A nanobody against methylmalonyl-CoA epimerase

The target was methylmalonyl-CoA epimerase from Alphaproteobacteria, possibly a single domain of the protein. All structures and binding outcomes below were predicted by computer, and none was measured.

Target sequence: MDNKKVNHIAIAVPNIEKAALSWEKALGMEKSEIMILKDHGVKVVFLEFANLKIELLEPLNNESPITKFLKKNPKGGIHHICFEIKNIRDTIKVLKEKKINILGDGNPKNGAHEKPVIFLHPNDLSGTLVELEET

Starting nanobody: EVQLQESGGGLVQAGGSLRLSCAASGRTDDINYVGWFRQAPGKEREFVAEINELYDMTYYADSVKGRFTISRDNAKNTVYLQMNSLKPEDTAVYYCAAILDDTSDYGYWGQGTQVTVSS

Co-folded model of the target and the binder:
């Protein structure tokens, strides 16, 4: 059995500067610089832990893909979990054989980290949005 | 108390295109999913496409991938199904449906709109 590594846990937040300060205060970690990802409609800050990253996401505008998530979760919350995989096309083949549903057109897209990614349908994973990222 | 109204159906020749609209009213902020289903005469209703409103993610049946595109206009509370490269087997009544916070499956349905693709 291959052990999958968690790359990050993404947390949608209403204000990334305030959230980063709260996380730093609570857990004493360094934050990255704020990155603006226009193609993804978000601002991003990473909080590096020894074994994974926390990715804080703030919408850039009302058209951001996370805006409705925040309307339903105005204080913020976990948006998705990203696992690393070695070969995305082999993984897609296995997932299709197992009848696990891949979102979108079923093909990899460039993720926020400039790596190929797919997202799995939340209904297959207890309502959890899961991202798989090729490393 | 969500009302869904489909429009845009009609008669089209094979290879043609149609765009269906699903206008939502009422508790539109509580919608988690909007989906399109279709039912041909004598057949069971089948899934076509859906959009997850919470994550802004789409999902398609294999039979329509690459030909159909689901999208939304949040300002108008309207979801669209763009149907390209239509085939006679796409002939069906198309239904818009929604999953809200208070249901675990598609529990709110429109009246349906007829799509007929002639050869």

Residues are numbered sequentially along each chain, without an antibody numbering scheme.

The starting design sat on the target mainly through CDR2. Binder L54 lay against target F69 and K72, both helical, while Y55 nestled among target F69, H79, P122 and L129. Binder D56 touched target P65, and M57 covered target L103, F119 and L129. Along a target loop, binder T58 formed a backbone-to-backbone hydrogen bond with G104, framework Y60 rested on the same glycine, and Y59 hydrogen-bonded to N101.

Two target side chains each drew several partners. H121 took a hydrogen bond from binder E50 and was flanked by Y33 and Y59. K72 hydrogen-bonded to N32 and the I31 backbone in CDR1, and formed a salt bridge with D101 in CDR3. Each mutant was made from the running best, initially this design, and every change was in the binder.

Mutant 1. Y55H, in CDR2, appeared to leave predicted affinity for the target lower. The tyrosine had lain among target F69, H79, P122 and L129, whereas the histidine mutant could not be placed with confidence. A smaller, more polar ring probably suited this largely hydrophobic pocket less well. Y55 was kept.

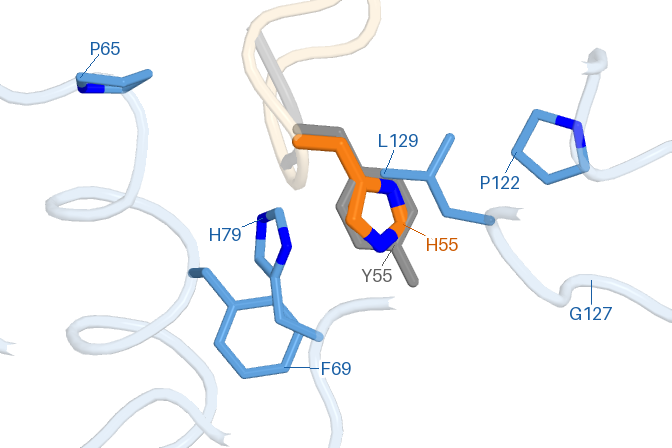
Y55H near target F69, H79, P122 and L129, with the old side chain in gray, the new one in orange and target residues in blue. Here and below, any dashes link polar atoms that lie close in one sampled model; the text counts only contacts that most of the models share.

Mutant 2. Relative to the running best, N52H in CDR2 made the modelled interaction weaker. The asparagine had only grazed target P122, and the histidine settled against it, but the hydrogen bond from the binder's I31 backbone to target K72 disappeared. The bulkier ring may have gained its contact by nudging the neighbouring loop. N52 stayed.

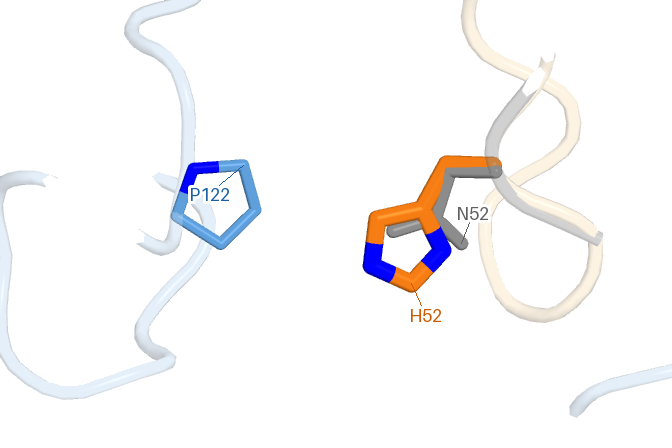
N52H beside target P122.

Mutant 3. Against the target, the CDR2 mutant Y59F was predicted to perform better than the running best. The tyrosine had hydrogen-bonded to target N101 and lain against N101 and H121. Phenylalanine gave up the bond, kept both packing partners and added target I102 and L103. Losing the hydroxyl apparently let the ring lie more fully along the loop, and that nonpolar contact seemed to outweigh the bond. Y59F was carried forward.

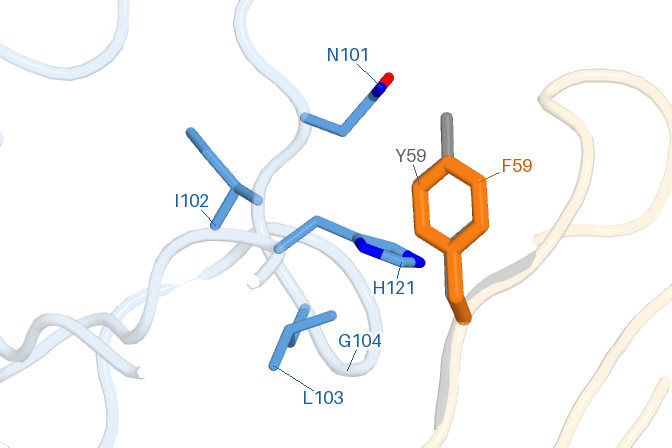
Y59F with target N101, I102, L103 and H121.

Mutant 4. D30Q, in CDR1, seemed to leave predicted affinity about where it was. Both aspartate and glutamine only brushed target K72, so the charge that was removed had probably contributed little. A new hydrogen bond from binder N74 to target K68 brought no evident benefit. The running best was unchanged.

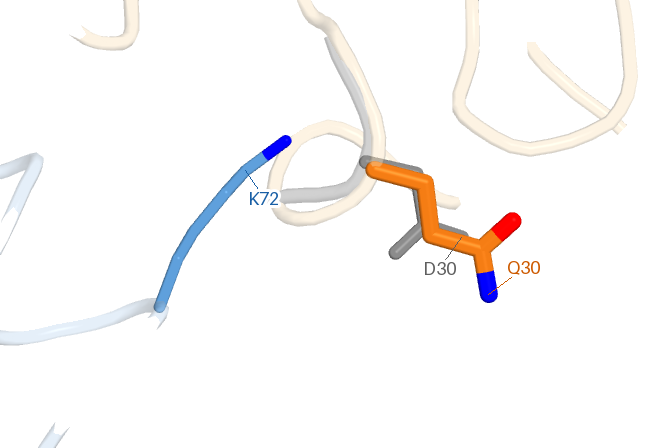
D30Q near target K72.

Mutant 5. Relative to the running best, D30E in CDR1 together with L54I in CDR2 made the computed interaction stronger. E30 remained at the fringe of target K72, and I54 lay against target F69 and K72 just as leucine had, so the contacts did not explain the gain. Isoleucine's branching may have fitted the helix better, or the longer acid may have felt the lysine's charge more, but neither change was tested alone. Both were carried forward.

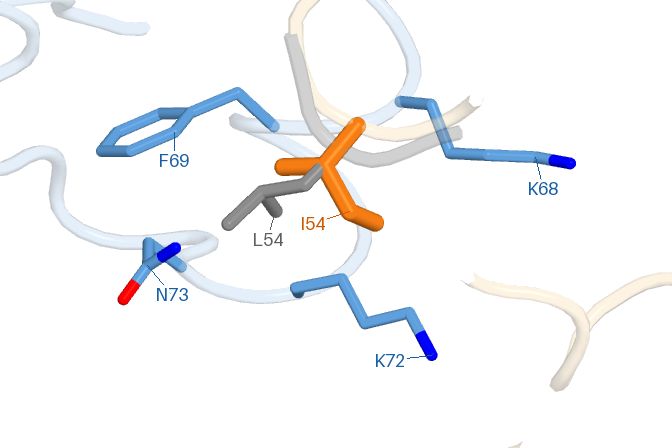
L54I with target K68, F69, K72 and N73.

Mutant 6. Against the target, the CDR3 mutant D101N performed worse than the running best in the prediction. The aspartate's salt bridge to target K72 was lost, and the asparagine found no lasting partner. Elsewhere, the binder's I31 backbone bonded to K72, and binder D56 gained packing and a salt bridge with target K68, without making up the loss. Since asparagine is nearly the same shape as aspartate, the negative charge was probably what mattered. D101 was retained.

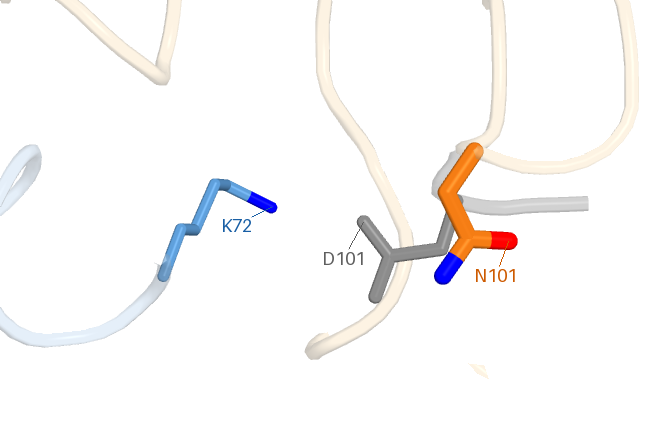
Binder D101N beside target K72.

Mutant 7. N32S in CDR1, combined with D101I in CDR3, appeared to leave predicted affinity far lower. Binder N32 had hydrogen-bonded to target K72 and D101 had paired with its charge; with both replaced, no reliable binding mode emerged. Serine may have been too short to reach the lysine, and isoleucine offered it nothing polar, though their shares of the loss could not be separated. Neither change was kept.

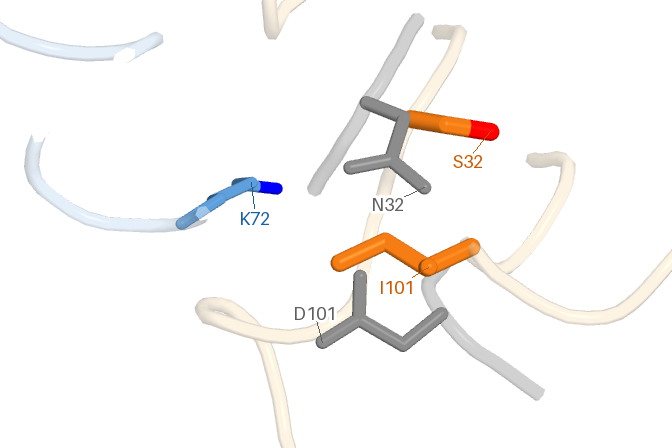
Binder N32S and D101I around target K72.

Mutant 8. Relative to the running best, D101Y made the modelled interaction much weaker. The salt bridge to target K72 again vanished, and the tyrosine made no consistent contact. The binder's I31 backbone bonded to K72, as it had with D101N, but did not compensate. The larger drop suggested that a bulky ring carried a cost beyond the missing charge. D101 stayed.

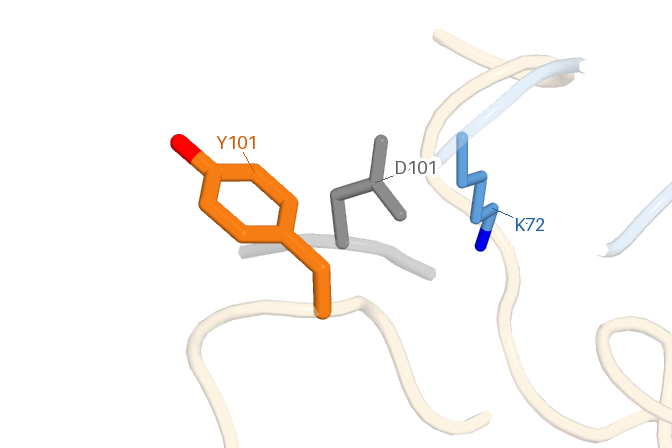
Binder D101Y beside target K72.

Mutant 9. Against the target, I54F was predicted to perform worse than the running best. Phenylalanine touched the same target residues as isoleucine, F69 and K72, so no lost contact accounted for the result. A large, rigid ring may simply have fitted this helical surface less comfortably than an aliphatic side chain. I54 was kept.

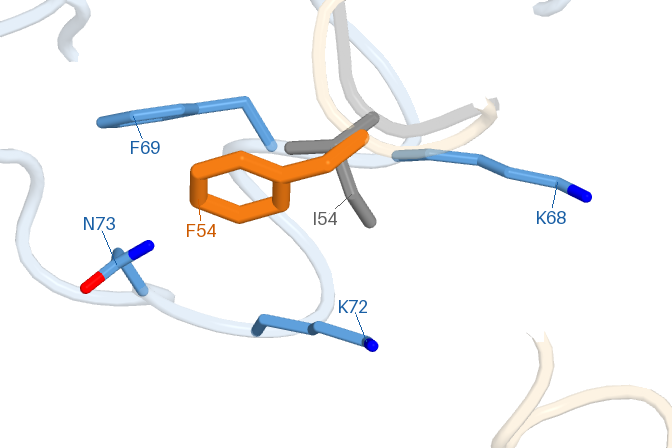
I54F with target K68, F69, K72 and N73.

Mutant 10. Y33A in CDR1, paired with the reversion F59Y, seemed to leave predicted affinity essentially where it was. Alanine lost the contact that Y33 had made with target H121. Y59 recovered its hydrogen bond to target N101 and still lay against N101, L103 and H121, but no longer I102. Because phenylalanine had earlier been favored at 59, a benefit from shrinking residue 33 might have offset the reversion, although the pair could not establish that. The running best stood.

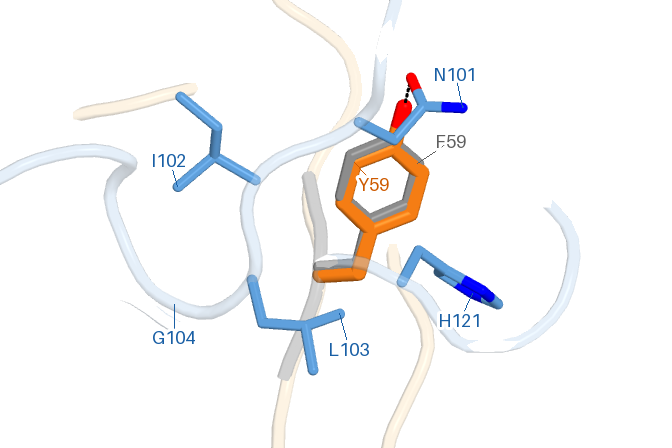
F59Y with target N101, I102, L103 and H121.

Mutant 11. Relative to the running best, Y55F made the computed interaction neither stronger nor weaker. In the running best, the tyrosine touched target F69, H79 and L129; phenylalanine kept all three and also reached P122. The hydroxyl therefore looked dispensable, with the six-membered ring doing the work. Y55 remained in place.

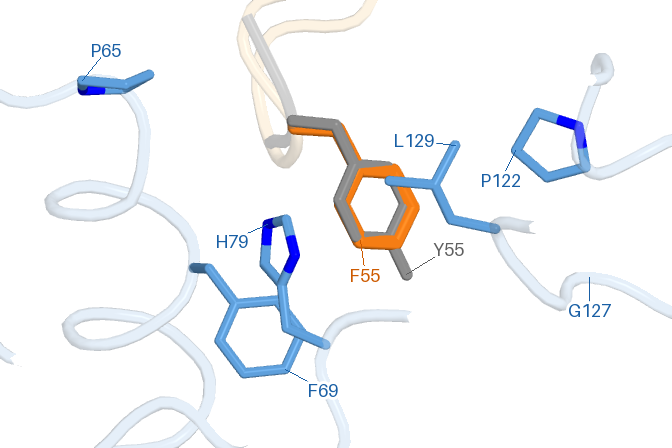
Y55F among target F69, H79, P122 and L129.

Mutant 12. Against the target, Y33V was predicted to perform better than the running best. The tyrosine had rested on target H121, while valine had no persistent target contact, so the gain did not come from a new contact at this position. A smaller side chain may have eased crowding around H121, which binder E50 and F59 also engaged. That reading would fit the tolerance of alanine in mutant 10. Y33V was carried forward.

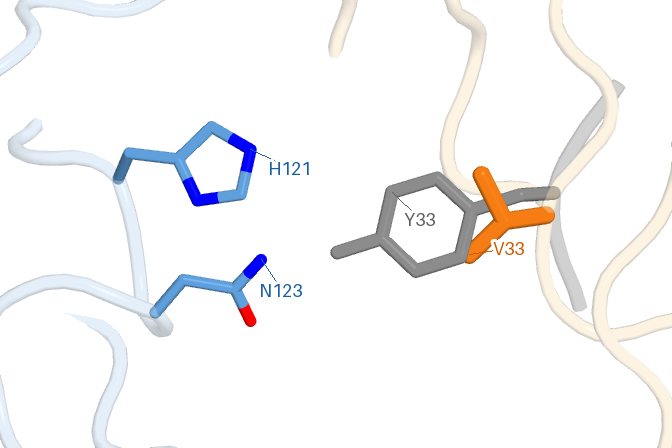
Y33V near target H121 and N123.

Mutant 13. E53R, in CDR2, appeared to leave predicted affinity far lower. In the running best, the glutamate formed a salt bridge with target K68, and the arginine mutant had no dependable placement on the target. Reversing the charge beside a helix bearing both K68 and K72 probably turned attraction into repulsion. E53 was retained.

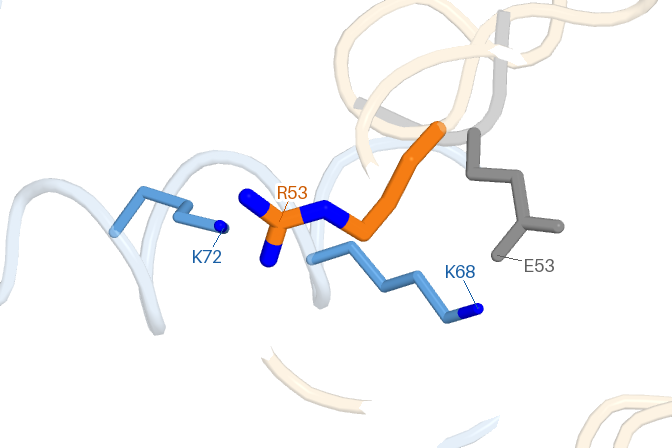
E53R near target K68 and K72, with the mutant laid onto the earlier design's pose.

Mutant 14. Relative to the running best, Y55L made the modelled interaction much weaker. The tyrosine had spanned target F69, H79, P122 and L129, and with leucine the complex could no longer be predicted confidently. Hydrophobicity alone was apparently insufficient. Taken with the histidine and phenylalanine mutants, this suggested a pocket that needed a broad, flat and mostly nonpolar ring. Y55 stayed.

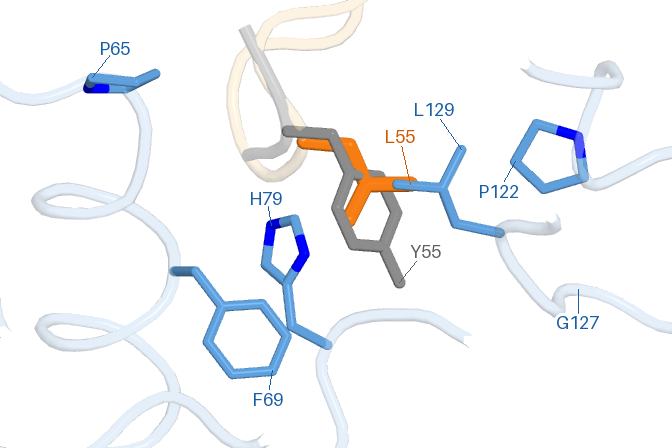
Y55L among target F69, H79, P122 and L129, with the mutant laid onto the earlier design's pose.

Mutant 15. Against the target, N32P was predicted to perform far worse than the running best. The asparagine had hydrogen-bonded to target K72, and the proline mutant yielded no convincing arrangement of the two proteins. Proline's side chain cannot form that bond, and its ring restricts the backbone, so it may also have distorted CDR1. N32 was kept.

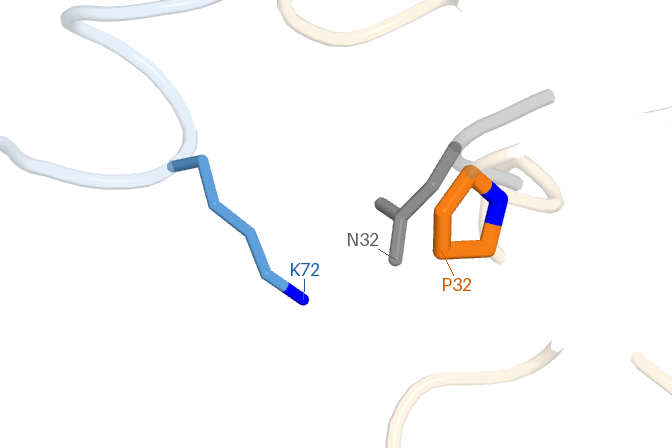
N32P beside target K72.

Mutant 16. F59L seemed to leave predicted affinity lower. Leucine kept the contacts with target N101, L103 and H121 but lost I102. Of the three residues tried here, only phenylalanine reached I102, suggesting that this loop was best covered by a full aromatic ring without a hydroxyl. F59 was retained.

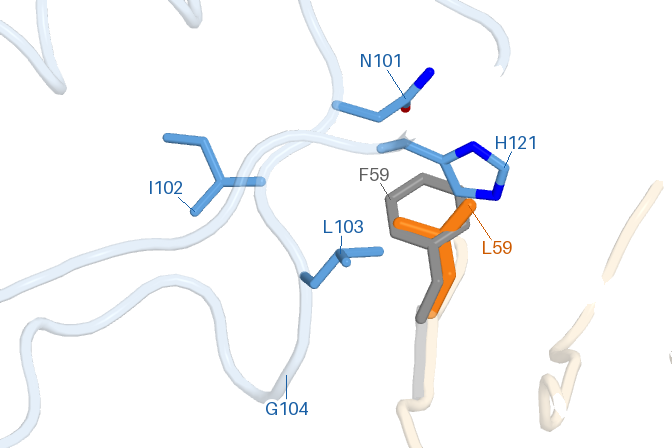
F59L with target N101, I102, L103 and H121.

The overall best was mutant 12, which carried D30E, Y33V, L54I and Y59F. It was predicted to bind far better than the starting design, and its interface was modelled with confidence.

Final nanobody: EVQLQESGGGLVQAGGSLRLSCAASGRTDEINVVGWFRQAPGKEREFVAEINEIYDMTFYADSVKGRFTISRDNAKNTVYLQMNSLKPEDTAVYYCAAILDDTSDYGYWGQGTQVTVSS

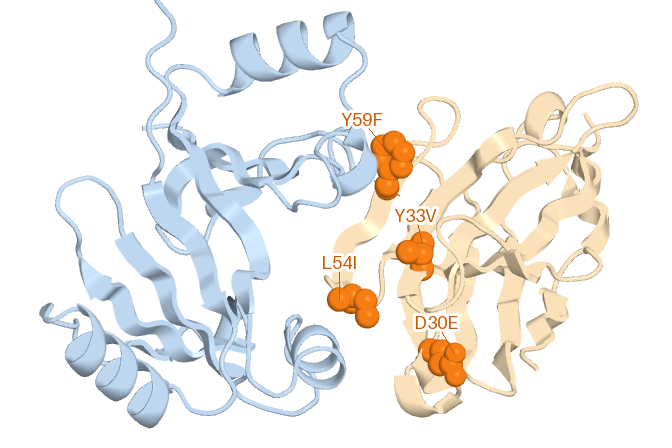
The whole final complex, with the target in pale blue, the binder in pale orange and the side chains that differ from the start as orange spheres.

The predictions favored a binder with a hydrophobic CDR2 core. Position 55 needed tyrosine or phenylalanine against target F69, H79, P122 and L129. Position 59 did best with phenylalanine along target N101 to L103 and H121, and position 54 preferred an aliphatic side chain against target F69 and K72. Binder E50, D56, M57, T58 and Y60 held their starting contacts in the final design, but were never varied.

Around that core, the target's lysines called for acidic and polar partners: binder E53 for K68, and binder D101 and N32 for K72, which also bonded to the binder's D29 backbone in the final design. Binder R72 remained close to the like charge of target K68, a possible liability that went untested. At position 33, valine was favored over tyrosine despite making less contact.

The predictions argued against removing the charge at binder 101, reversing it at 53, putting proline at 32, adding bulky rings at 52 or 54, and using histidine at 55 or leucine at 55 or 59.